Scientist: The binder covers a patch of strands and a neighbouring helix, with hydrophobic side chains flanked by charged ones, on a NUDIX hydrolase from Actinomycetes.

The target sequence is: MDQRDEPARADRSDQSGQPDRSGQSDQLGQPDKPGQRDAVVAVLRRGDRLLVIERGPEARRSGYWAPLSGKVEPGESQAEALVREVREEVGLKVFPLAKVWESETDDRQFLLHWWTADVGEGERQGEGEGDGEGEVVMQPGEVSDARWVTVEEFLALEPTFAQDREFFERVLPEIPPPGSAQHPLSRPQ

The starting design, a 67-residue minibinder, is: GPRRIIIDIPLEDDADRAEMEKYLPKTKAYYASQAPPDAITESVLEPVGGKLRLTITIYSPEEYRRR

The predicted pose of the binder on its target:
Amino acid sequence: MDQRDEPARADRSDQSGQPDRSGQSDQLGQPDKPGQRDAVVAVLRRGDRLLVIERGPEARRSGYWAPLSGKVEPGESQAEALVREVREEVGLKVFPLAKVWESETDDRQFLLHWWTADVGEGERQGEGEGDGEGEVVMQPGEVSDARWVTVEEFLALEPTFAQDREFFERVLPEIPPPGSAQHPLSRPQ
Amino acid sequence: GPRRIIIDIPLEDDADRAEMEKYLPKTKAYYASQAPPDAITESVLEPVGGKLRLTITIYSPEEYRRR
Repeated sequence: MDQRDEPARADRSDQSGQPDRSGQSDQLGQPDKPGQRDAVVAVLRRGDRLLVIERGPEARRSGYWAPLSGKVEPGESQAEALVREVREEVGLKVFPLAKVWESETDDRQFLLHWWTADVGEGERQGEGEGDGEGEVVMQPGEVSDARWVTVEEFLALEPTFAQDREFFERVLPEIPPPGSAQHPLSRPQ
Repeated sequence: GPRRIIIDIPLEDDADRAEMEKYLPKTKAYYASQAPPDAITESVLEPVGGKLRLTITIYSPEEYRRR
């Protein structure tokens, strides 16, 4: 029912290859349709790898590989939702950095807000909570697997969502790599 | 007026501010890279109502002179 990243495979001609944020003028005549809701997508990087998860048997679109995502709850900012979802689903403490992209699910039930966040790369060792290591701890039923993948490895996974592949192919290369904040004054270049 | 980006983050313990201060330059640099080359970007990190608020303000040169 909740079809947030549904890649509807029947003879699809929904060839809007790009998210359309200006398409906010909603469809007509649907007073029963829920309004579009907000969700966040976690762009978590360690070196040249990003965290992706396999959606679990209790999740919609079970078996799909995607970055972790979750709904924004009432009263919660997008950054707060990101921190909560990452902790709940994979047990990591993260610090949001920037919102870098928007996309919509195929059924347009959700506007997806893509956020980079740091997981304490290289400096949160030996002192976390629980194991003290910042290891992924999957929420059973919701997450069947979690992997730190390069872009090439993600693009080889199946099944995946078309909009997520667009992010990895087109958007991610324009986002500064993790740990590349060098001098505070590295401005123009 | 100038553009403002507000990022509210949970403030769960005293160390969260220090950690966010380490990451602030990355966030500022990202938003500066999205702005015109002559823009001036400022940032403020402050506790607000049990949250930690990062405000990034992006000025044109004219807006900066008037601020």

Colleague: Every structure and binding effect we discuss is computed, not measured. Each step is compared with the parent, the best design up to that point.

Scientist: Take Y30F. The binder's Y30, in its first helix, lies against the target's A98, V100 and P176. What happens without the hydroxyl?

Colleague: Predicted binding is weaker, so the parent stays. Phenylalanine keeps A98 and V100 but loses P176, suggesting that the hydroxyl extends the ring's reach to that proline.

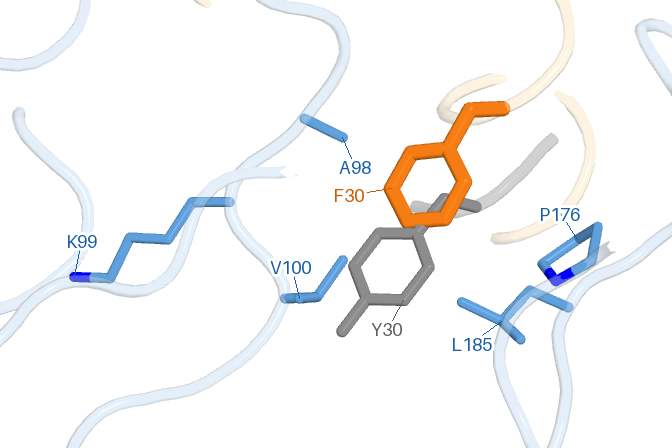
Y30F near the target's A98, V100 and P176, with the old side chain gray, the new one orange and target residues blue. Only one of the repeated predictions is pictured each time, with dashes for its possible hydrogen bonds; the text goes by what most predictions agree on, which may be fewer bonds.

Scientist: And K51Q? K51, on the binder's third strand, rests against the target's E80 and forms a salt bridge with it.

Colleague: Predicted affinity is far lower, and we keep lysine. Glutamine hydrogen-bonds to E80 in a shifted pose, but a neutral amide is probably a poor substitute for an opposite charge.

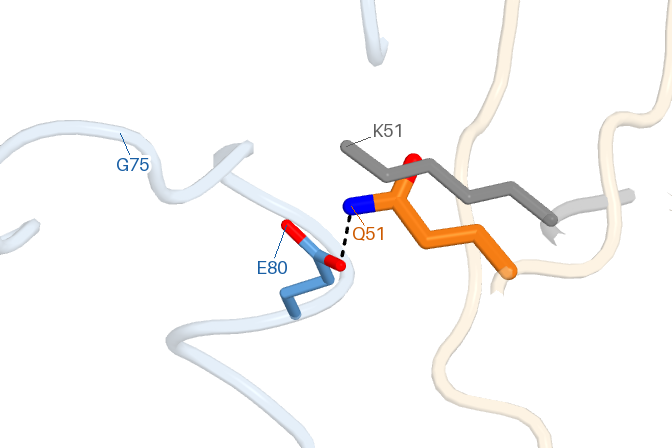
K51Q with the target's G75 and E80.

Scientist: What about D13I, at a binder loop position with no lasting target contact?

Colleague: Predicted binding is about the same, and the parent stands. The pose moves, but isoleucine finds no steady partner either, so its hydrophobic surface seems to go unused.

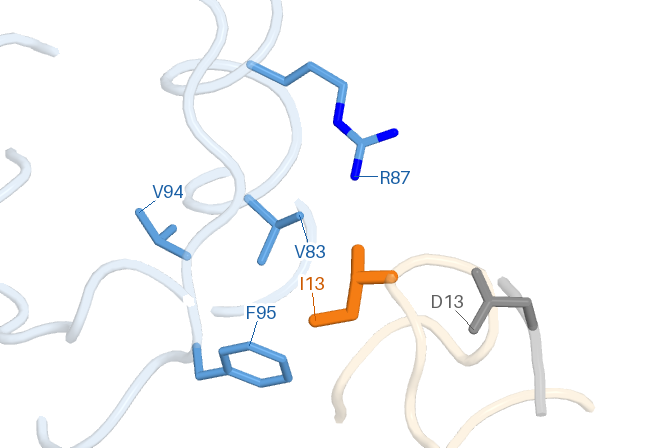
D13I near the target's V83, R87 and F95, with the old binder laid onto the new pose.

Scientist: Y30Q replaces the binder's ring against A98, V100 and P176 with an amide. How does it fare?

Colleague: It is much less likely to bind, by the model, and Y30 stays. The complex cannot be placed reliably, so new contacts are unknown. Taken with Y30F, this suggests that the hydrophobic patch needs the ring most, with the hydroxyl adding something.

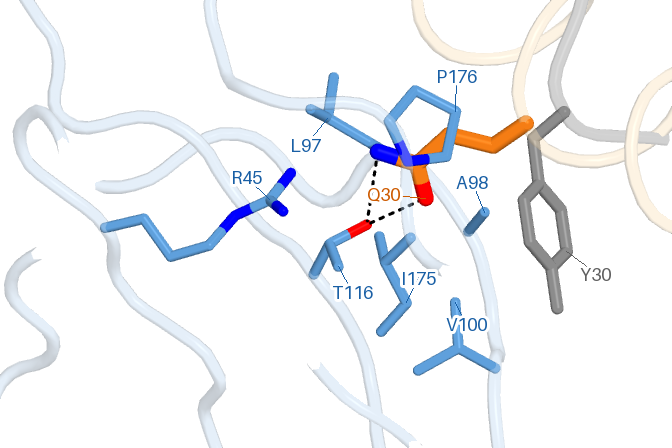
Y30Q with the target's A98, V100 and P176.

Scientist: How about T27S? The binder's helical T27 touches the target's L97 and hydrogen-bonds to its backbone.

Colleague: Predicted binding is stronger, making this the new parent. Serine keeps both interactions, the pose shifts, and the binder's I9 gains contact with the target's F95. Dropping the methyl may let the helix settle better while the hydroxyl still holds the target strand.

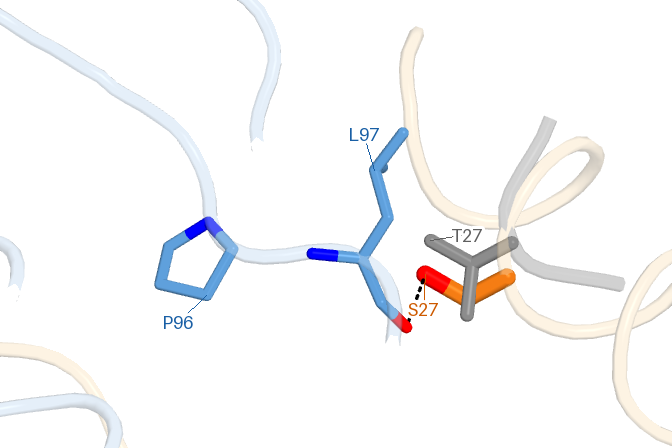
T27S with the target's P96 and L97.

Scientist: In the same helix, E19 leans on the target's F95. What does E19Y do?

Colleague: It is predicted to be harmful and is not kept. Tyrosine touches F95 and G120 and hydrogen-bonds to D118 and the G120 backbone. As the pose shifts, the binder's D16 reaches F95, but its Y23 loses a hydrogen bond to the target's V119 backbone. The new contacts may not repay that rearrangement.

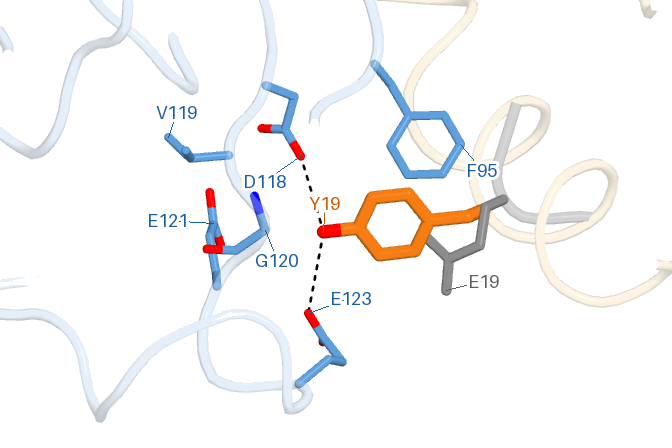
E19Y with the target's F95, D118, V119 and G120.

Scientist: And E19P, at that same contact with F95?

Colleague: Predicted affinity is lower, so E19 remains. Proline still touches F95, but the pose changes, and the binder loses the I9 contact with F95 and the Y23 bond to V119. Proline lacks a backbone NH and may distort the helix; both replacements seem to disturb how it sits.

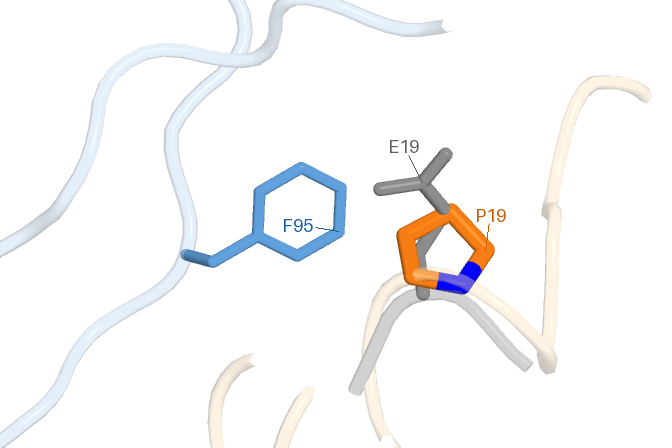
E19P beside the target's F95, with the old binder laid onto the new pose.

Scientist: I5V shortens a residue on the binder's first strand that makes no consistent target contact. What follows?

Colleague: The edit is predicted to be harmless but no help, and the parent is unchanged. Valine also stays clear of the target, and both β-branched residues generally suit strands.

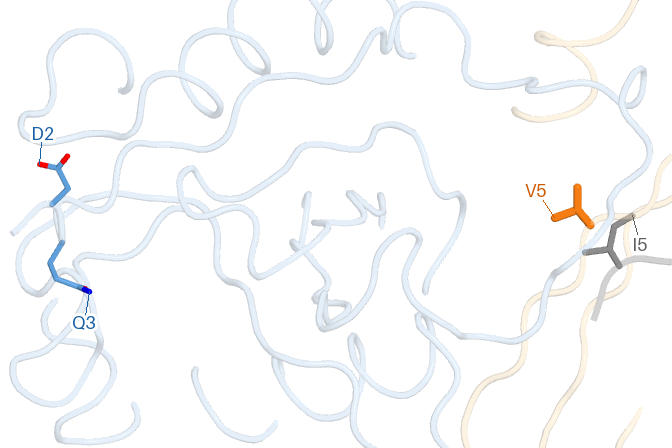
I5V with the target's D2 and Q3.

Scientist: I9V makes the same swap further along, where I9 touches the target's F95 and P96. How does that go?

Colleague: The design is more likely to bind, by the model, and becomes the parent, carrying I9V/T27S. Valine retains P96 but not F95, and in the shifted pose the binder's Y23 loses its bond to V119. A smaller residue may fit better, though the contacts don't explain the gain.

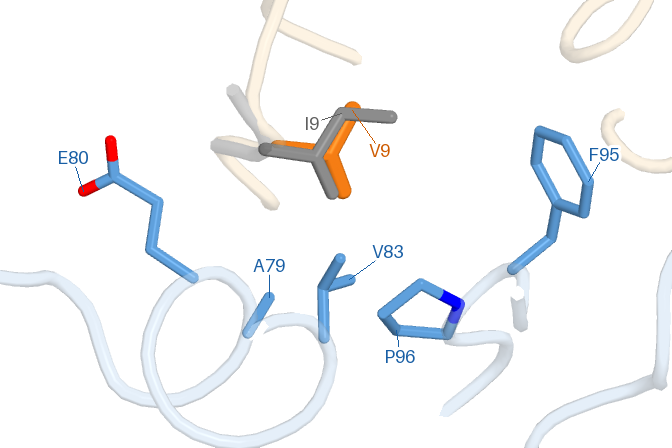
I9V with the target's V83, F95 and P96.

Scientist: D16, in the binder's first helix, forms a salt bridge with the target's K93. What about D16P?

Colleague: Predicted binding is weaker, so aspartate stays. The pose moves, and proline has no steady target contact. Losing the charge pair is the likely cost, although proline's backbone constraints could contribute.

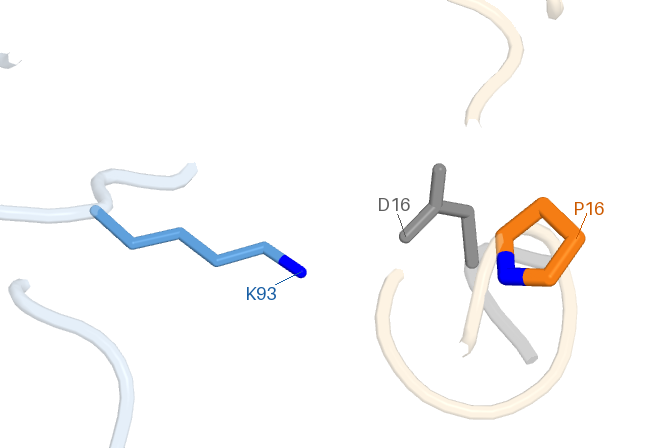
D16P with the target's K93.

Scientist: E12D shortens the binder's loop glutamate, which pairs with the target's R87. What is the result?

Colleague: Predicted affinity is lower, and we retain E12. Aspartate makes no lasting contact. It has the same charge, but one methylene less apparently leaves it short of the arginine.

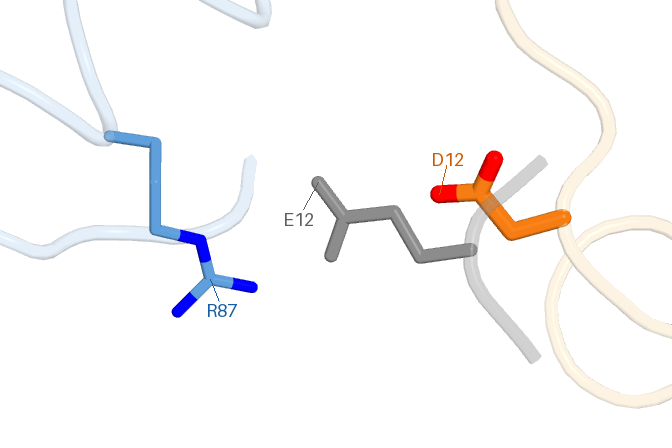
E12D with the target's R87.

Scientist: What of S33I? S33, in the binder's first helix, only grazes the target's R187.

Colleague: Predicted binding is much weaker, and the edit is dropped. The pose shifts, and isoleucine finds no stable partner. A bulky, β-branched residue might suit the helix poorly, but the contacts don't account for so large a loss.

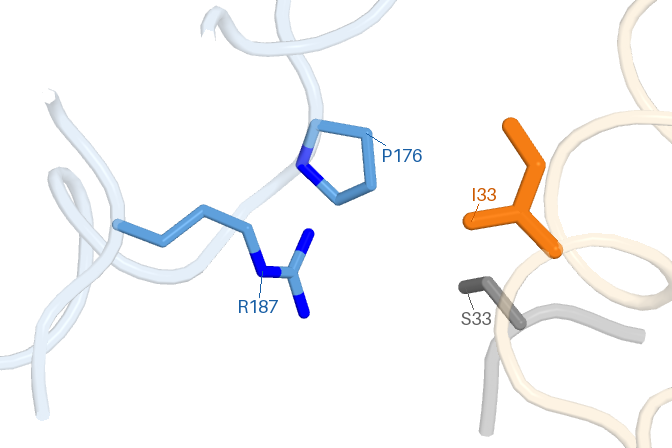
S33I with the target's P176 and R187.

Scientist: The binder's D8, on its first strand, makes a backbone hydrogen bond with the target's S77. What does D8R give?

Colleague: It is predicted to be very harmful, so D8 stays. No trustworthy arrangement of the complex emerges. Arginine has the same backbone groups, so its bulk or reversed charge may be responsible, though that is uncertain.

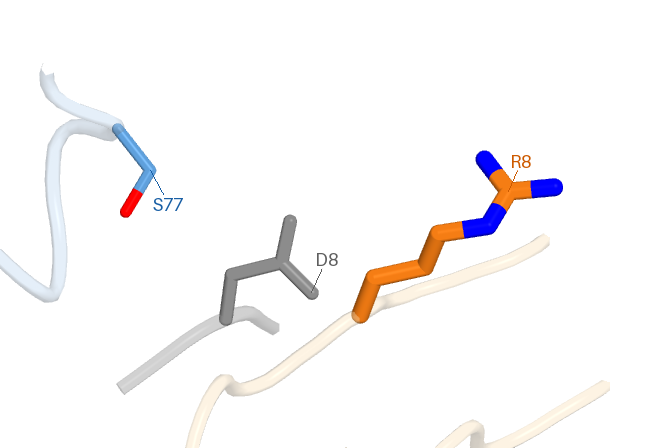
D8R near the target's S77, with the variant laid onto the earlier design's pose.

Scientist: What about E19H, where the binder's glutamate meets F95?

Colleague: Predicted affinity is far lower, leaving the parent in place. Histidine touches the target's F95 and E123 and hydrogen-bonds to E123, with the pose displaced again. All three replacements preserve contact with F95, so that alone is not enough. Glutamate's charge or flexibility may help hold the pose.

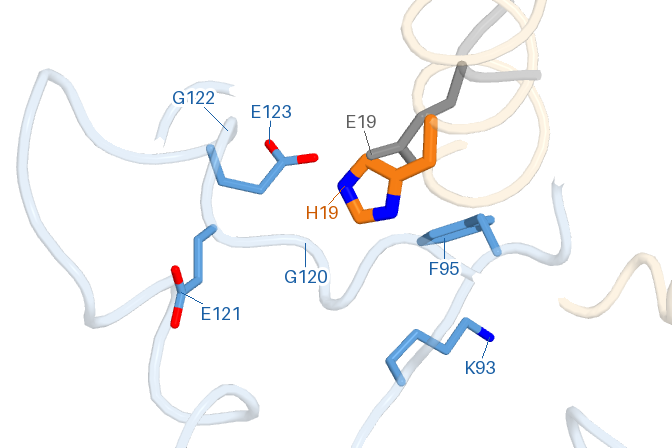
E19H with the target's F95, G120 and E123.

Scientist: In the parent, the binder's helical Y23 lies against the target's F95 and D118. How does Y23R fare?

Colleague: Predicted binding is stronger, and the edit is carried forward. Arginine touches F95, L97 and D118 and forms a salt bridge with D118, while the binder's E12 regains a salt bridge with K93 that it had at the start. Arginine probably suits this mixed surface because its long stem covers hydrophobic residues while its tip meets the acid.

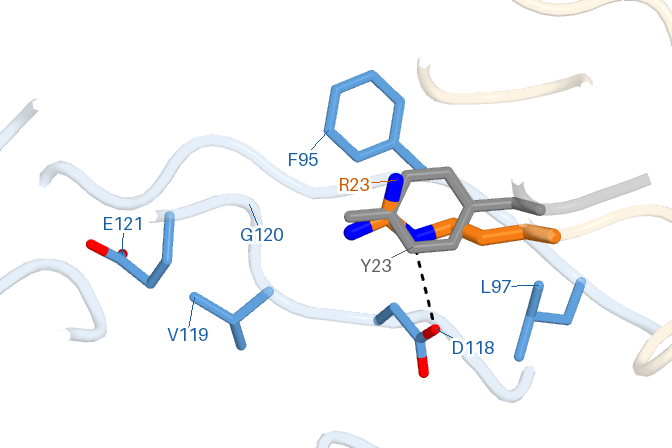
Y23R with the target's F95, L97 and D118.

Scientist: Which design is best overall?

Colleague: It is I9V/Y23R/T27S, with far stronger predicted binding than the start and a confidently modelled interface.

Its sequence is: GPRRIIIDVPLEDDADRAEMEKRLPKSKAYYASQAPPDAITESVLEPVGGKLRLTITIYSPEEYRRR

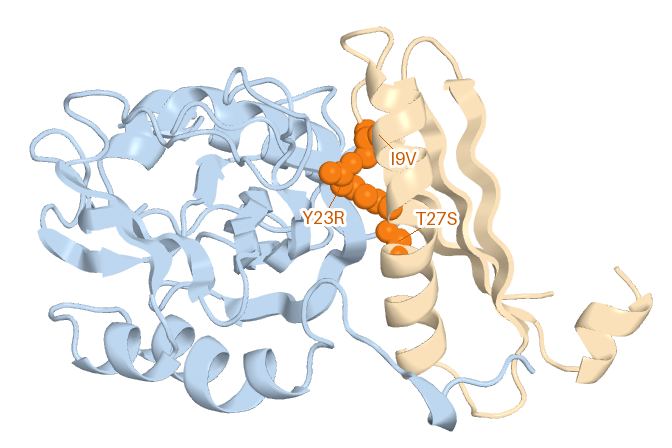
The whole final complex, with the target pale blue, the binder pale orange and the side chains changed from the start as orange spheres.

Scientist: So what does this target want from a binder?

Colleague: The predictions favor close coverage of the target strand from F95 to V100. On the binder, that means a small hydrophobic V9 against P96, a small hydroxyl-bearing S27 at the L97 backbone, and tyrosine at 30 over A98, V100 and P176. The binder's I7, P10, M20 and Y31 also contribute contacts, to W115, V83, F95 and A98 respectively, but their alternatives are untested.

Around that, the predictions favor complementary charges with enough reach: the binder's E12 and D16 facing the target's R87 and K93, R23 and the untested K26 facing D118, and K51 facing E80. They favor keeping the binder's D8, E19 and S33 too. They argue against neutralizing K51, shortening E12, removing the ring at 30, putting proline at 16 or 19, or adding bulk at 8, 19 or 33, even where it brings new contacts.